# Side-chain swaps in a nanobody against a lumazine-binding protein

A phenylalanine on a short helix is the landmark of this site on a lumazine-binding protein from Xanthomonadales. Around it lie a tyrosine and an isoleucine, helices carrying charged side chains, and loops with accessible backbone. Every structure and effect on binding described here came from computation, not from experiment.

Target sequence: MNSHRDVLDVAQKYLRGIYIGGSATLHEVFRESARVEDIVTGAFRSRSAAEYIATVASRQSPFAGGEEFAMAPTSITVLGDMAVVTADLRFLGNNYFNVLSFLRDNGRWGIAHKLFGSPRR

Starting nanobody: EVQLVESGGGLVQPGRSLTLSCAASGSTSSNDPVGWYRQAPGKQRELVAAIVDSSTEYADSVKGRFTISRDNAKNSIYLQMNSLRPEDTALYYCARVRPTYGSKPYWGQGTQVTVSS

This is the structural model for those sequences.
């Protein structure tokens, strides 16, 4: 079993889910208990995975808007049943950096936490 | 170069069914995200159904009524639309993207679906 490949596969599915604005896809990669947190607007924001996914799905996606797929993992660290993936995303005129924390639970990797920011916002 | 050709649109009565087809030409991969989008007059283009990896996506308004499928041997995707309603009236687009950094989506020109008494 190659845990790096398994984690990377989930991270890539997450990126494709963000690109297409796919609610079902994102629900498959996020743990139900996951939180999504940021301070991009200048105020702390904490959302459940479900709340975050609903926001993503409620807008025209980068795919629907004809934008290129400009998203990629930048690092991956795997330690036992936990992992961290960082990623760069560019869409809707902004650059984003994601820190995705993963857990393996019952043989399945899922996102337990998403932290993100926009360094050039 | 990839070209997408939609077919199967038309005028139908409420409650009837249609099957939309989208044939792709050119170099494609079985793992490319594929989907159907629609645009009604005055509205933004919205997702109807998509296949991403092995997962299927459906807009809430079409769940249980529409089914997306893919036939890689024919390089085609389909949208089976059952129990059509007037609010399903729109221009339906087939779309595809290679999931490689920097790739842009390919779109067809669309096929009109009109659901009216």
């Amino acid at each position: 079993m190659n845990s790096h490949r398994d984690v990377l596969d989930v991270a890539q599915k997450y990126l494709r889910g963000i690109y297409i604005g796919g609610s079902a896809t994102l629900h498959e990669v996020f743990r139900e208990s996951a939180r999504v947190e940021d301070i991009v607007t200048g105020a702390f924001r904490s959302r459940s995975a479900a709340e975050y996914i609903a926001t993503v799905a409620s807008r025209q996606s980068p795919f629907a808007g004809g934008e290129e797929f400009a998203m990629a993992p930048t690092s991956i660290t795997v330690l036992g049943d936990m992992a961290v993936v960082t990623a760069d995303l560019r869409f809707l005129g902004n650059n984003y950096f994601n820190v995705l924390s993963f857990l393996r639970d019952n043989g399945r990797w899922g996102i337990a936490h998403k932290l993100f920011g926009s360094p050039r916002r | 170069e990839v070209q997408l050709v939609e077919s199967g649109g038309g005028l139908v009565q409420p409650g009837r069914s249609l099957t939309l087809s989208c044939a792709a030409s050119g170099s494609t991969s079985s793992n490319d995200p594929v989907g159907w989008y629609r645009q009604a007059p005055g509205k933004q283009r919205e997702l109807v159904a998509a296949i991403v990896d092995s997962s299927t996506e459906y807009a809430d308004s079409v769940k249980g009524r529409f089914t997306i499928s893919r036939d890689n041997a024919k390089n085609s995707i389909y949208l089976q639309m059952n129990s059509l309603r007037p609010e399903d009236t729109a221009l339906y687009y087939c779309a595809r993207v290679r999931p490689t950094y920097g790739s842009k989506p390919y779109w067809g020109q669309g096929t009109q679906v009109t659901v009216s008494s």

At the start, the binder's framework and third binding loop, CDR3, surrounded target F63. CDR3 also ran along the target loop containing F69, while CDR2 met target K13, R16, T25 and E28. Each trial changed the working design, meaning the best binder so far, and was compared with it. All swaps were in the binder.

## Trial 1: T100L

T100, in CDR3, only grazed target F69. Swapping it for leucine left predicted binding about the same. Leucine made no closer contact, so its larger hydrophobic surface probably had nothing to bury against. The swap was not kept.

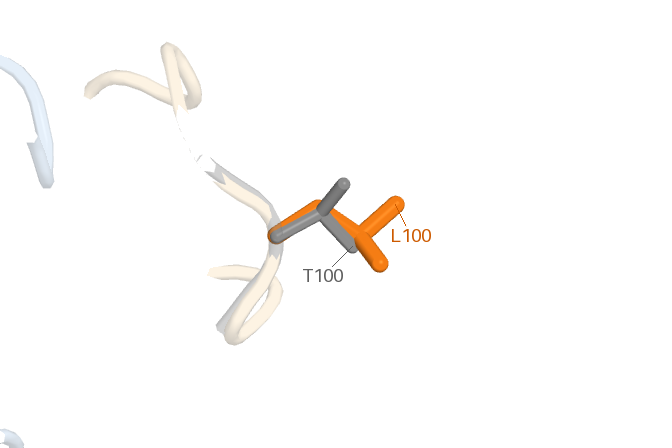
T100L is shown with the old side chain gray and the new one orange; target residues, blue in close-ups, are too distant to appear here. Here and below, any dashes link polar atoms that lie close in one sampled model; a bond that most other predictions lack is treated as absent in the text.

## Trial 2: E57R, V97A and T100Y

E57, in CDR2, hydrogen-bonded to target T25 and the backbone from S23 to T25. In CDR3, V97 rested against target Y19 and F63, and T100 brushed F69.

Together the swaps were predicted to impair binding and were dropped. The binder shifted, with R57 bonding to the backbone of target I20, A57 and R59. A97 and Y100 kept the old partners, but binder A95 lost target F63 and binder W107 lost A64. Such losses may have outweighed the gains.

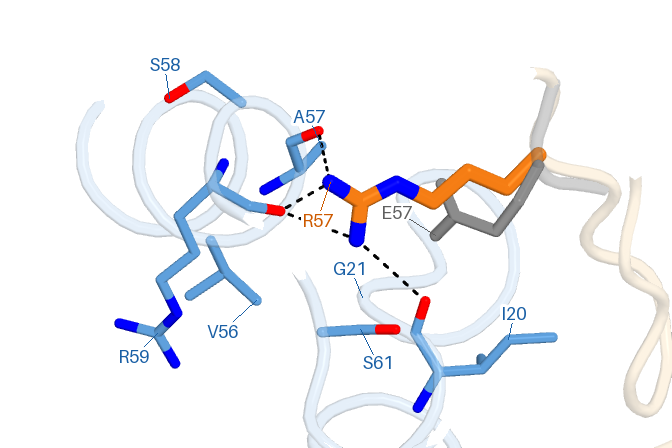
E57R is shown near target I20, G21, A57 and R59, with the old binder laid onto the new pose.

## Trial 3: P105F

P105, late in CDR3, lay against target F63 and G66. Phenylalanine here was predicted to impair binding. It touched the same residues, while neighboring binder K104 lost contact with target E68. The large aromatic ring may have fitted this spot awkwardly, and proline stayed.

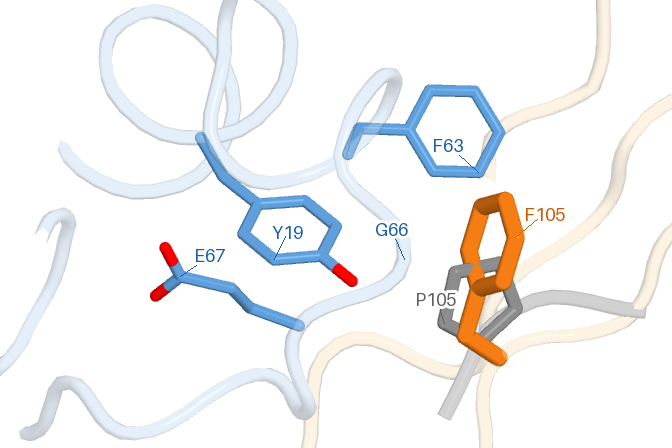
P105F is shown beside target Y19, F63, G66 and E67.

## Trial 4: V97Y, P99Y and G102H

Within CDR3, V97 contacted target Y19 and F63, P99 leaned on R16, and G102 paired its backbone with that of F69.

The combination was predicted to impair binding and was discarded. Yet Y97 added target I20, Y99 added Q12 and F69, and H102 hydrogen-bonded to E68. These contacts do not explain the result, although replacing a proline and a glycine could have strained the loop.

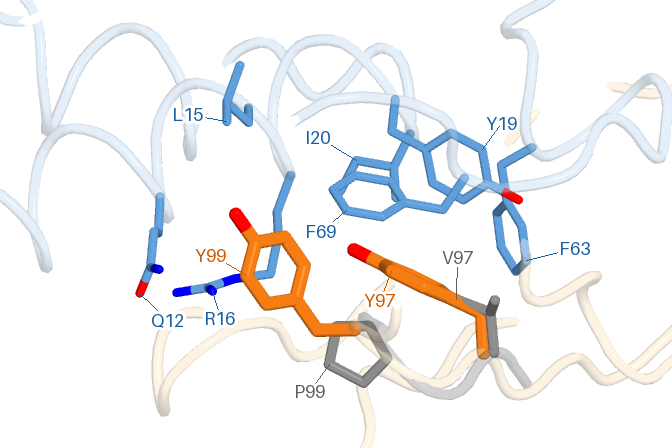
V97Y and P99Y are shown among target Q12, R16, Y19, I20, F63 and F69.

## Trial 5: R96K, P99E and S103G

Also in CDR3, R96 skimmed target F63, P99 touched R16, and S103 shared a backbone hydrogen bond with F69.

These swaps were predicted to impair binding, so none was kept. E99 formed a salt bridge with target R16, while K96 and G103 preserved the old contacts. Losing a rigid proline and adding a flexible glycine may have cost more than the charge pair returned.

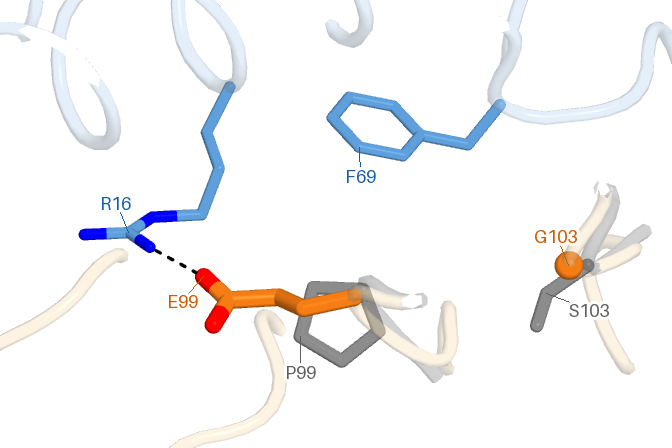
S103G and P99E are shown with target R16 and F69.

## Trial 6: D53Q, G102Y and P105F

D53, in CDR2, formed a salt bridge with target R16. In CDR3, G102 bonded to the backbone of target F69, and P105 sat against F63 and G66.

The set was predicted to impair binding severely and was rejected. The binder could not be placed reliably, leaving no contacts to read. Removing the charge that paired with target R16 may have contributed, but P105F had already been unfavorable alone.

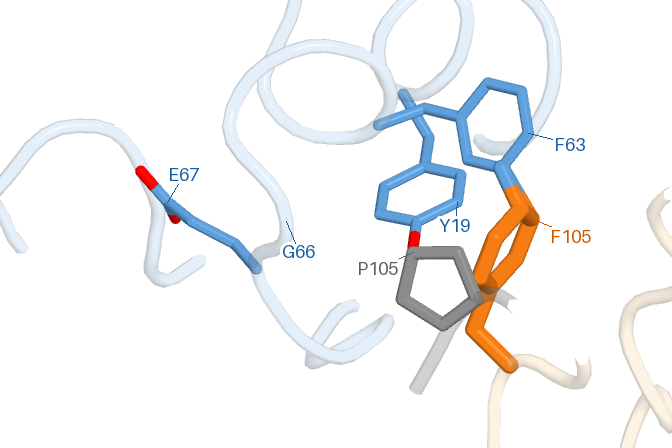
P105F is shown with target Y19, F63, G66 and E67.

## Trial 7: N31S, P33V and R98G

Neither N31 in CDR1 nor R98 in CDR3 held a lasting contact with the target, and P33 in CDR1 only brushed target R16.

This trio was predicted to improve binding and entered the working design. V33 settled against target R16 as binder P99 drew away from it, while S31 and G98 had no steady partners. Valine may have suited the hydrocarbon stem of that arginine, though altered loop flexibility could equally have helped.

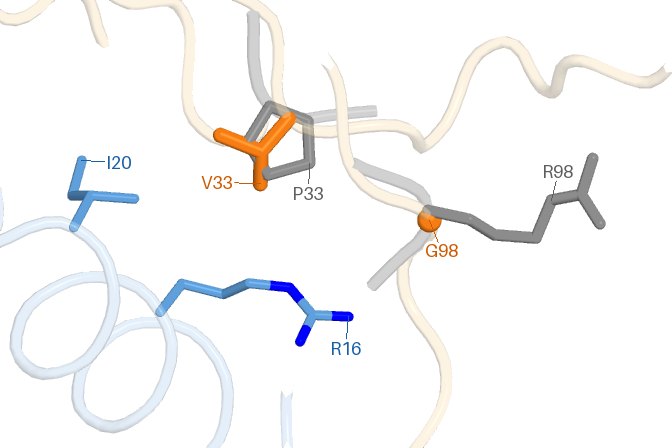
P33V and R98G are shown with target R16 and I20.

## Trial 8: A95M

A95, at the base of CDR3, touched target F63. Methionine made no appreciable difference to predicted binding. The longer side chain met the same ring and found no new partner, suggesting that a methyl group was enough. Alanine was retained.

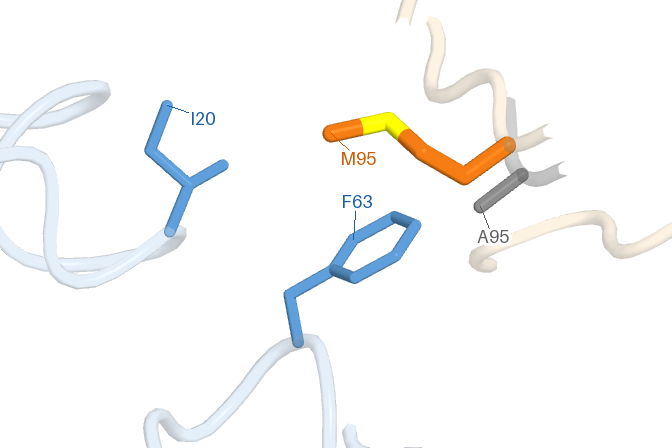
A95M is shown beside target I20 and F63.

## Trial 9: T100S

T100 still sat at the fringe of target F69. With serine, binding was predicted to stay about level. The contact remained faint, as it had with leucine and tyrosine, so this CDR3 side chain probably contributed little. Threonine stayed.

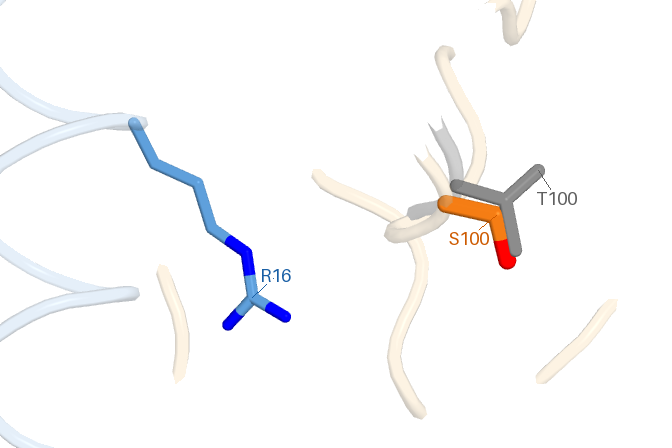
T100S is shown with target R16.

## Trial 10: V33W, P99Q and S103Y

V33 in CDR1 lay against target R16. In CDR3, P99 grazed target R16 and F69, and S103 bonded to the F69 backbone.

The swaps were predicted to impair binding and were set aside. W33 spread across target R16, Y19 and F69, Q99 only skimmed F69, and Y103 kept the backbone bond. The contacts offer no clear cause, but as in trials 4 and 5, losing P99 may have loosened CDR3.

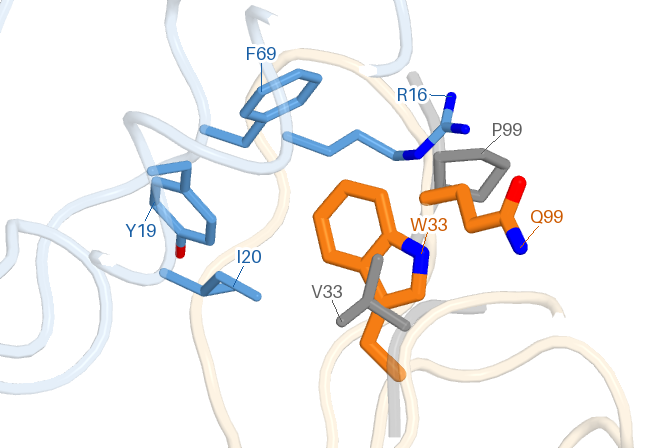
V33W and P99Q are shown among target R16, Y19, I20 and F69.

## Trial 11: E57R, K104P and P105I

E57 in CDR2 held the target stretch from G22 to T25. In CDR3, K104 lightly touched target E68, and P105 rested on F63, G66 and E67.

Predicted binding was essentially unchanged, and the working design stood. The binder shifted as R57 bonded to the backbone of target I20, G21, A57 and R59, while P104 and I105 kept the old contacts. Binder V33 moved onto target Y19 and I20, and binder S55 lost its bond to K13. Gains and losses apparently balanced.

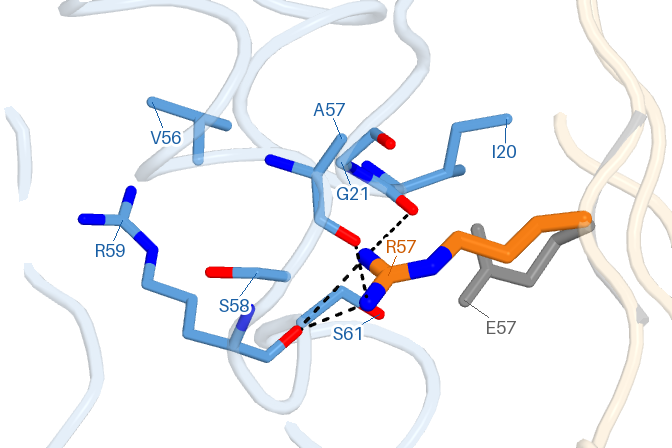
E57R is shown near target I20, G21, A57 and R59, with the old binder superimposed on the new pose.

## Trial 12: S55R

S55, in CDR2, hydrogen-bonded to target K13 and E28. Arginine was predicted neither to improve nor to impair binding appreciably, and was not adopted. It formed a salt bridge with target E28 but brought its positive charge close to K13, so attraction and repulsion plausibly cancelled.

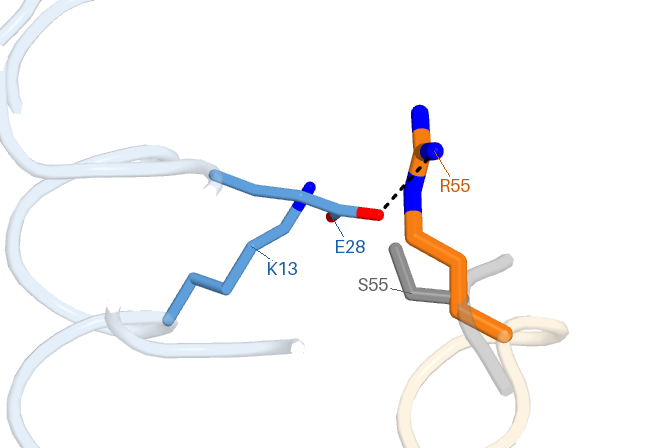
S55R is shown with target K13 and E28.

## Trial 13: V52G, V97A and P105I

V52 in CDR2 pressed against target R16 and T25. In CDR3, V97 met target Y19 and F63, and P105 met F63, G66 and E67.

Together these swaps were predicted to improve binding, and all were carried forward. G52 made only glancing contacts, A97 kept target Y19 and F63, and I105 kept F63 and G66. Binder S31 reached target R16 and binder V33 moved onto Y19 and I20, although binder S55 released K13 and E28. Smaller residues at 52 and 97 may have let their neighbors settle closer, but no swap was tested alone.

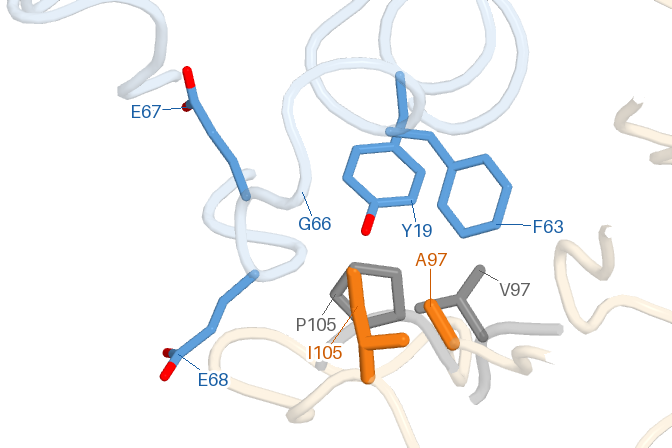
P105I and V97A are shown against target Y19, F63, G66, E67 and E68.

## Trial 14: S55R, E57R and G98A

In CDR2, S55 now touched target G22 and hydrogen-bonded to T25, while E57 only skirted I20 through S23. G98 in CDR3 grazed target F69.

The combination was predicted to impair binding greatly and was abandoned. No dependable pose emerged. S55R had been tolerated earlier, but the serine had since changed partners, and its new niche may have lacked room for arginine.

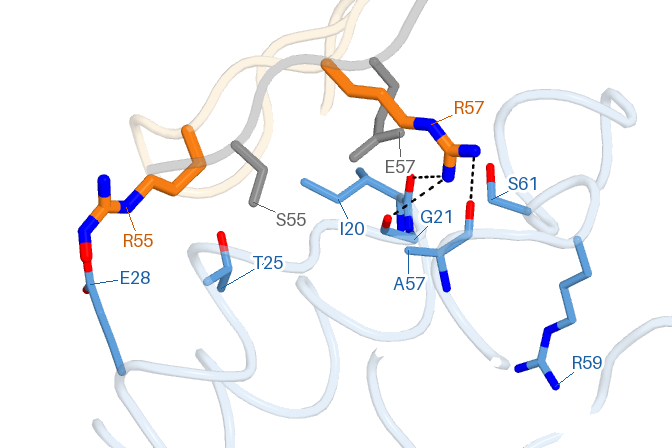
S55R and E57R are shown with target I20, G21, T25, E28, A57 and R59.

## Trial 15: G35S, D53E and G98R

D53 in CDR2 lay against target K13 and T25 and formed a salt bridge with R16. G35 in CDR1 and G98 in CDR3 brushed target F63 and F69, respectively.

These swaps were predicted to impair binding sharply and were not kept. The binder shifted, E53 found no steady partner, and S35 and R98 stayed marginal. Binder S31 lost target R16, and binder V33 lost Y19 and I20. Glutamate preserved the charge but may have been too long, although either glycine swap could also have moved the loops.

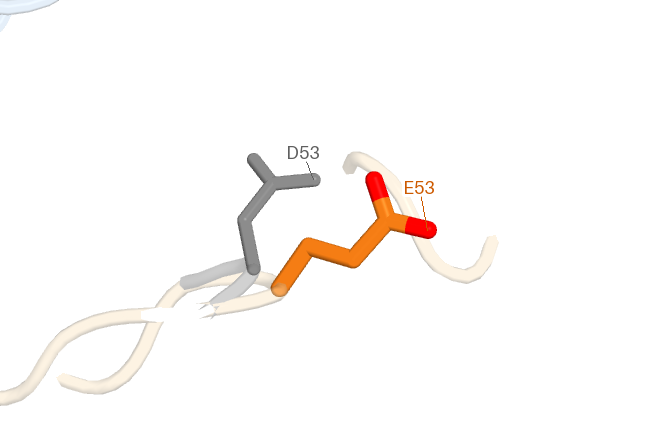
D53E is shown with the old binder laid onto the new pose and no target residue near enough to draw.

## Trial 16: E57K

E57 in CDR2 remained in only faint contact with target I20 through S23. Lysine was predicted to improve binding and joined the working design.

K57 lay against target G21 and hydrogen-bonded to the backbone of target G21 and A57. Lysine can donate hydrogen bonds to carbonyl oxygens, which charged glutamate cannot, and this probably explains the gain. Arginine had reached the same region without a net benefit, but always alongside other swaps.

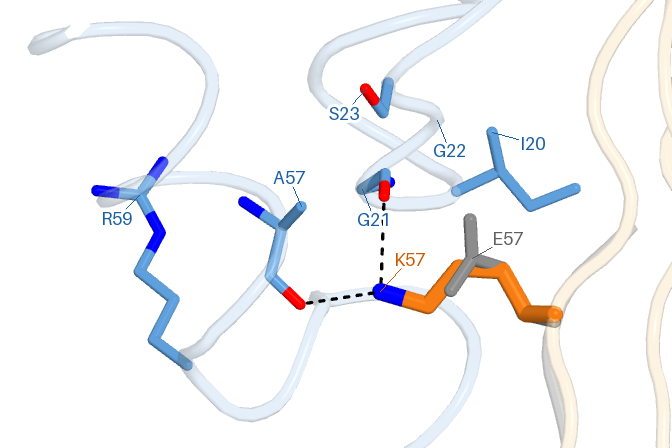
E57K is shown near target I20, G21, G22, S23, A57 and R59.

## Trial 17: S54H, S55F and K57N

In CDR2, S54 hydrogen-bonded to target T25 and E28, S55 to target G22 and T25, and K57 to the backbone of target G21 and A57.

Replacing them was predicted to impair binding by a wide margin, so the originals stayed. H54 made a backbone bond to target K13, F55 lay on R16 and I20, and N57 touched G22. Binder S31 also lost target R16. The new packing probably could not replace the dismantled hydrogen-bond network.

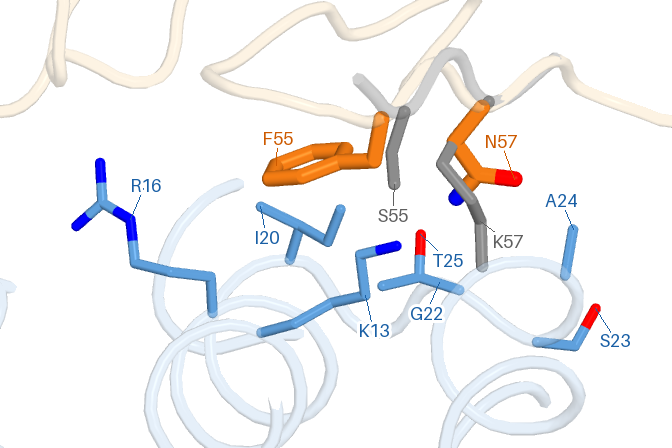
S55F and K57N are shown near target K13, R16, I20, G22 and T25, with the old binder overlaid on the new pose.

## Trial 18: V33L, A50F and I51L

V33 in CDR1 nestled against target Y19, I20 and F63. In CDR2, A50 touched target I20 and F63, and I51 grazed I20.

The swaps were predicted to impair binding heavily and were rejected. The complex could not be modelled with confidence, so the cause is uncertain. All three positions stayed hydrophobic, but extra bulk at 33 and 50 may have overfilled a close fit.

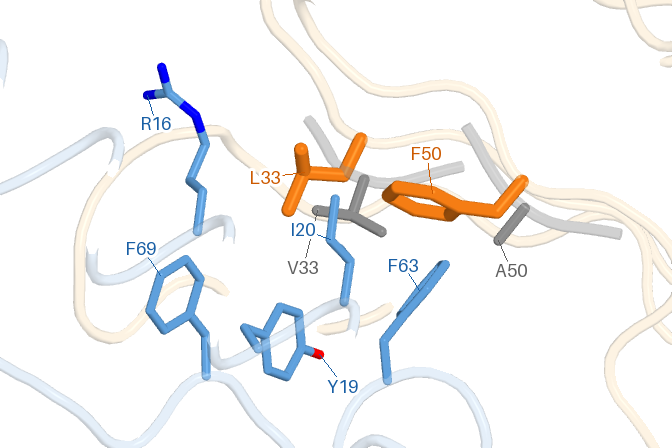
V33L and A50F are shown with target R16, Y19, I20, F63 and F69.

## The final design

The best design was the one from trial 16, carrying N31S, P33V, V52G, E57K, V97A, R98G and P105I. Together these swaps were predicted to improve binding greatly over the start, and the interface was modelled with confidence.

Final sequence: EVQLVESGGGLVQPGRSLTLSCAASGSTSSSDVVGWYRQAPGKQRELVAAIGDSSTKYADSVKGRFTISRDNAKNSIYLQMNSLRPEDTALYYCARAGPTYGSKIYWGQGTQVTVSS

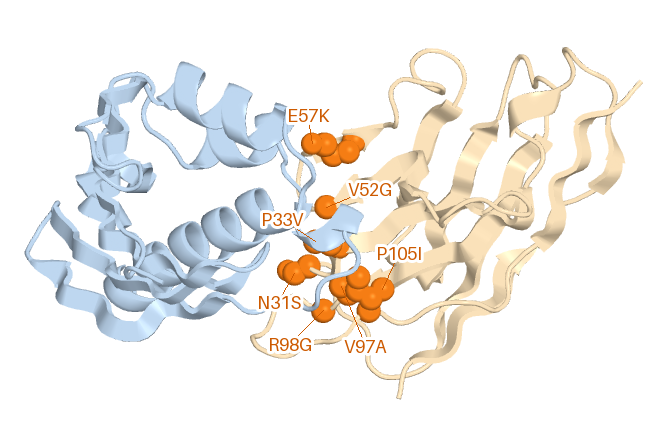
The whole final complex is shown with the target pale blue, the binder pale orange and the side chains that differ from the start as orange spheres.

## What this target wants from a binder

The predictions favored compact hydrophobic side chains against target Y19, I20 and F63. Binder V33, A50 and A97 filled this role, with I105 and framework Y37 and L47 completing the cover around target F63.

In CDR2, they favored small residues beside target T25, namely glycine at 52 and hydrogen-bonding serines at 54 and 55. Aspartate at 53 paired with target R16. Lysine at 57, donating to the backbone of target G21 and A57, gave the only gain traced to a single swap.

In CDR3, the favored design kept P99, paired the backbone of G102 and S103 with target F69, and laid the aromatic Y101 across target A70 to A72, with a hydrogen bond to R90. Single swaps at 95 and 100 mattered little.

The predictions disfavored phenylalanine at 105, along with combinations that put bulky residues at 33, 50 or 97, replaced D53 or P99, or broke up the CDR2 hydrogen bonds. Most of these warnings rest on grouped swaps, but together they suggest choosing side chains for fit, since added contacts alone often brought no predicted benefit.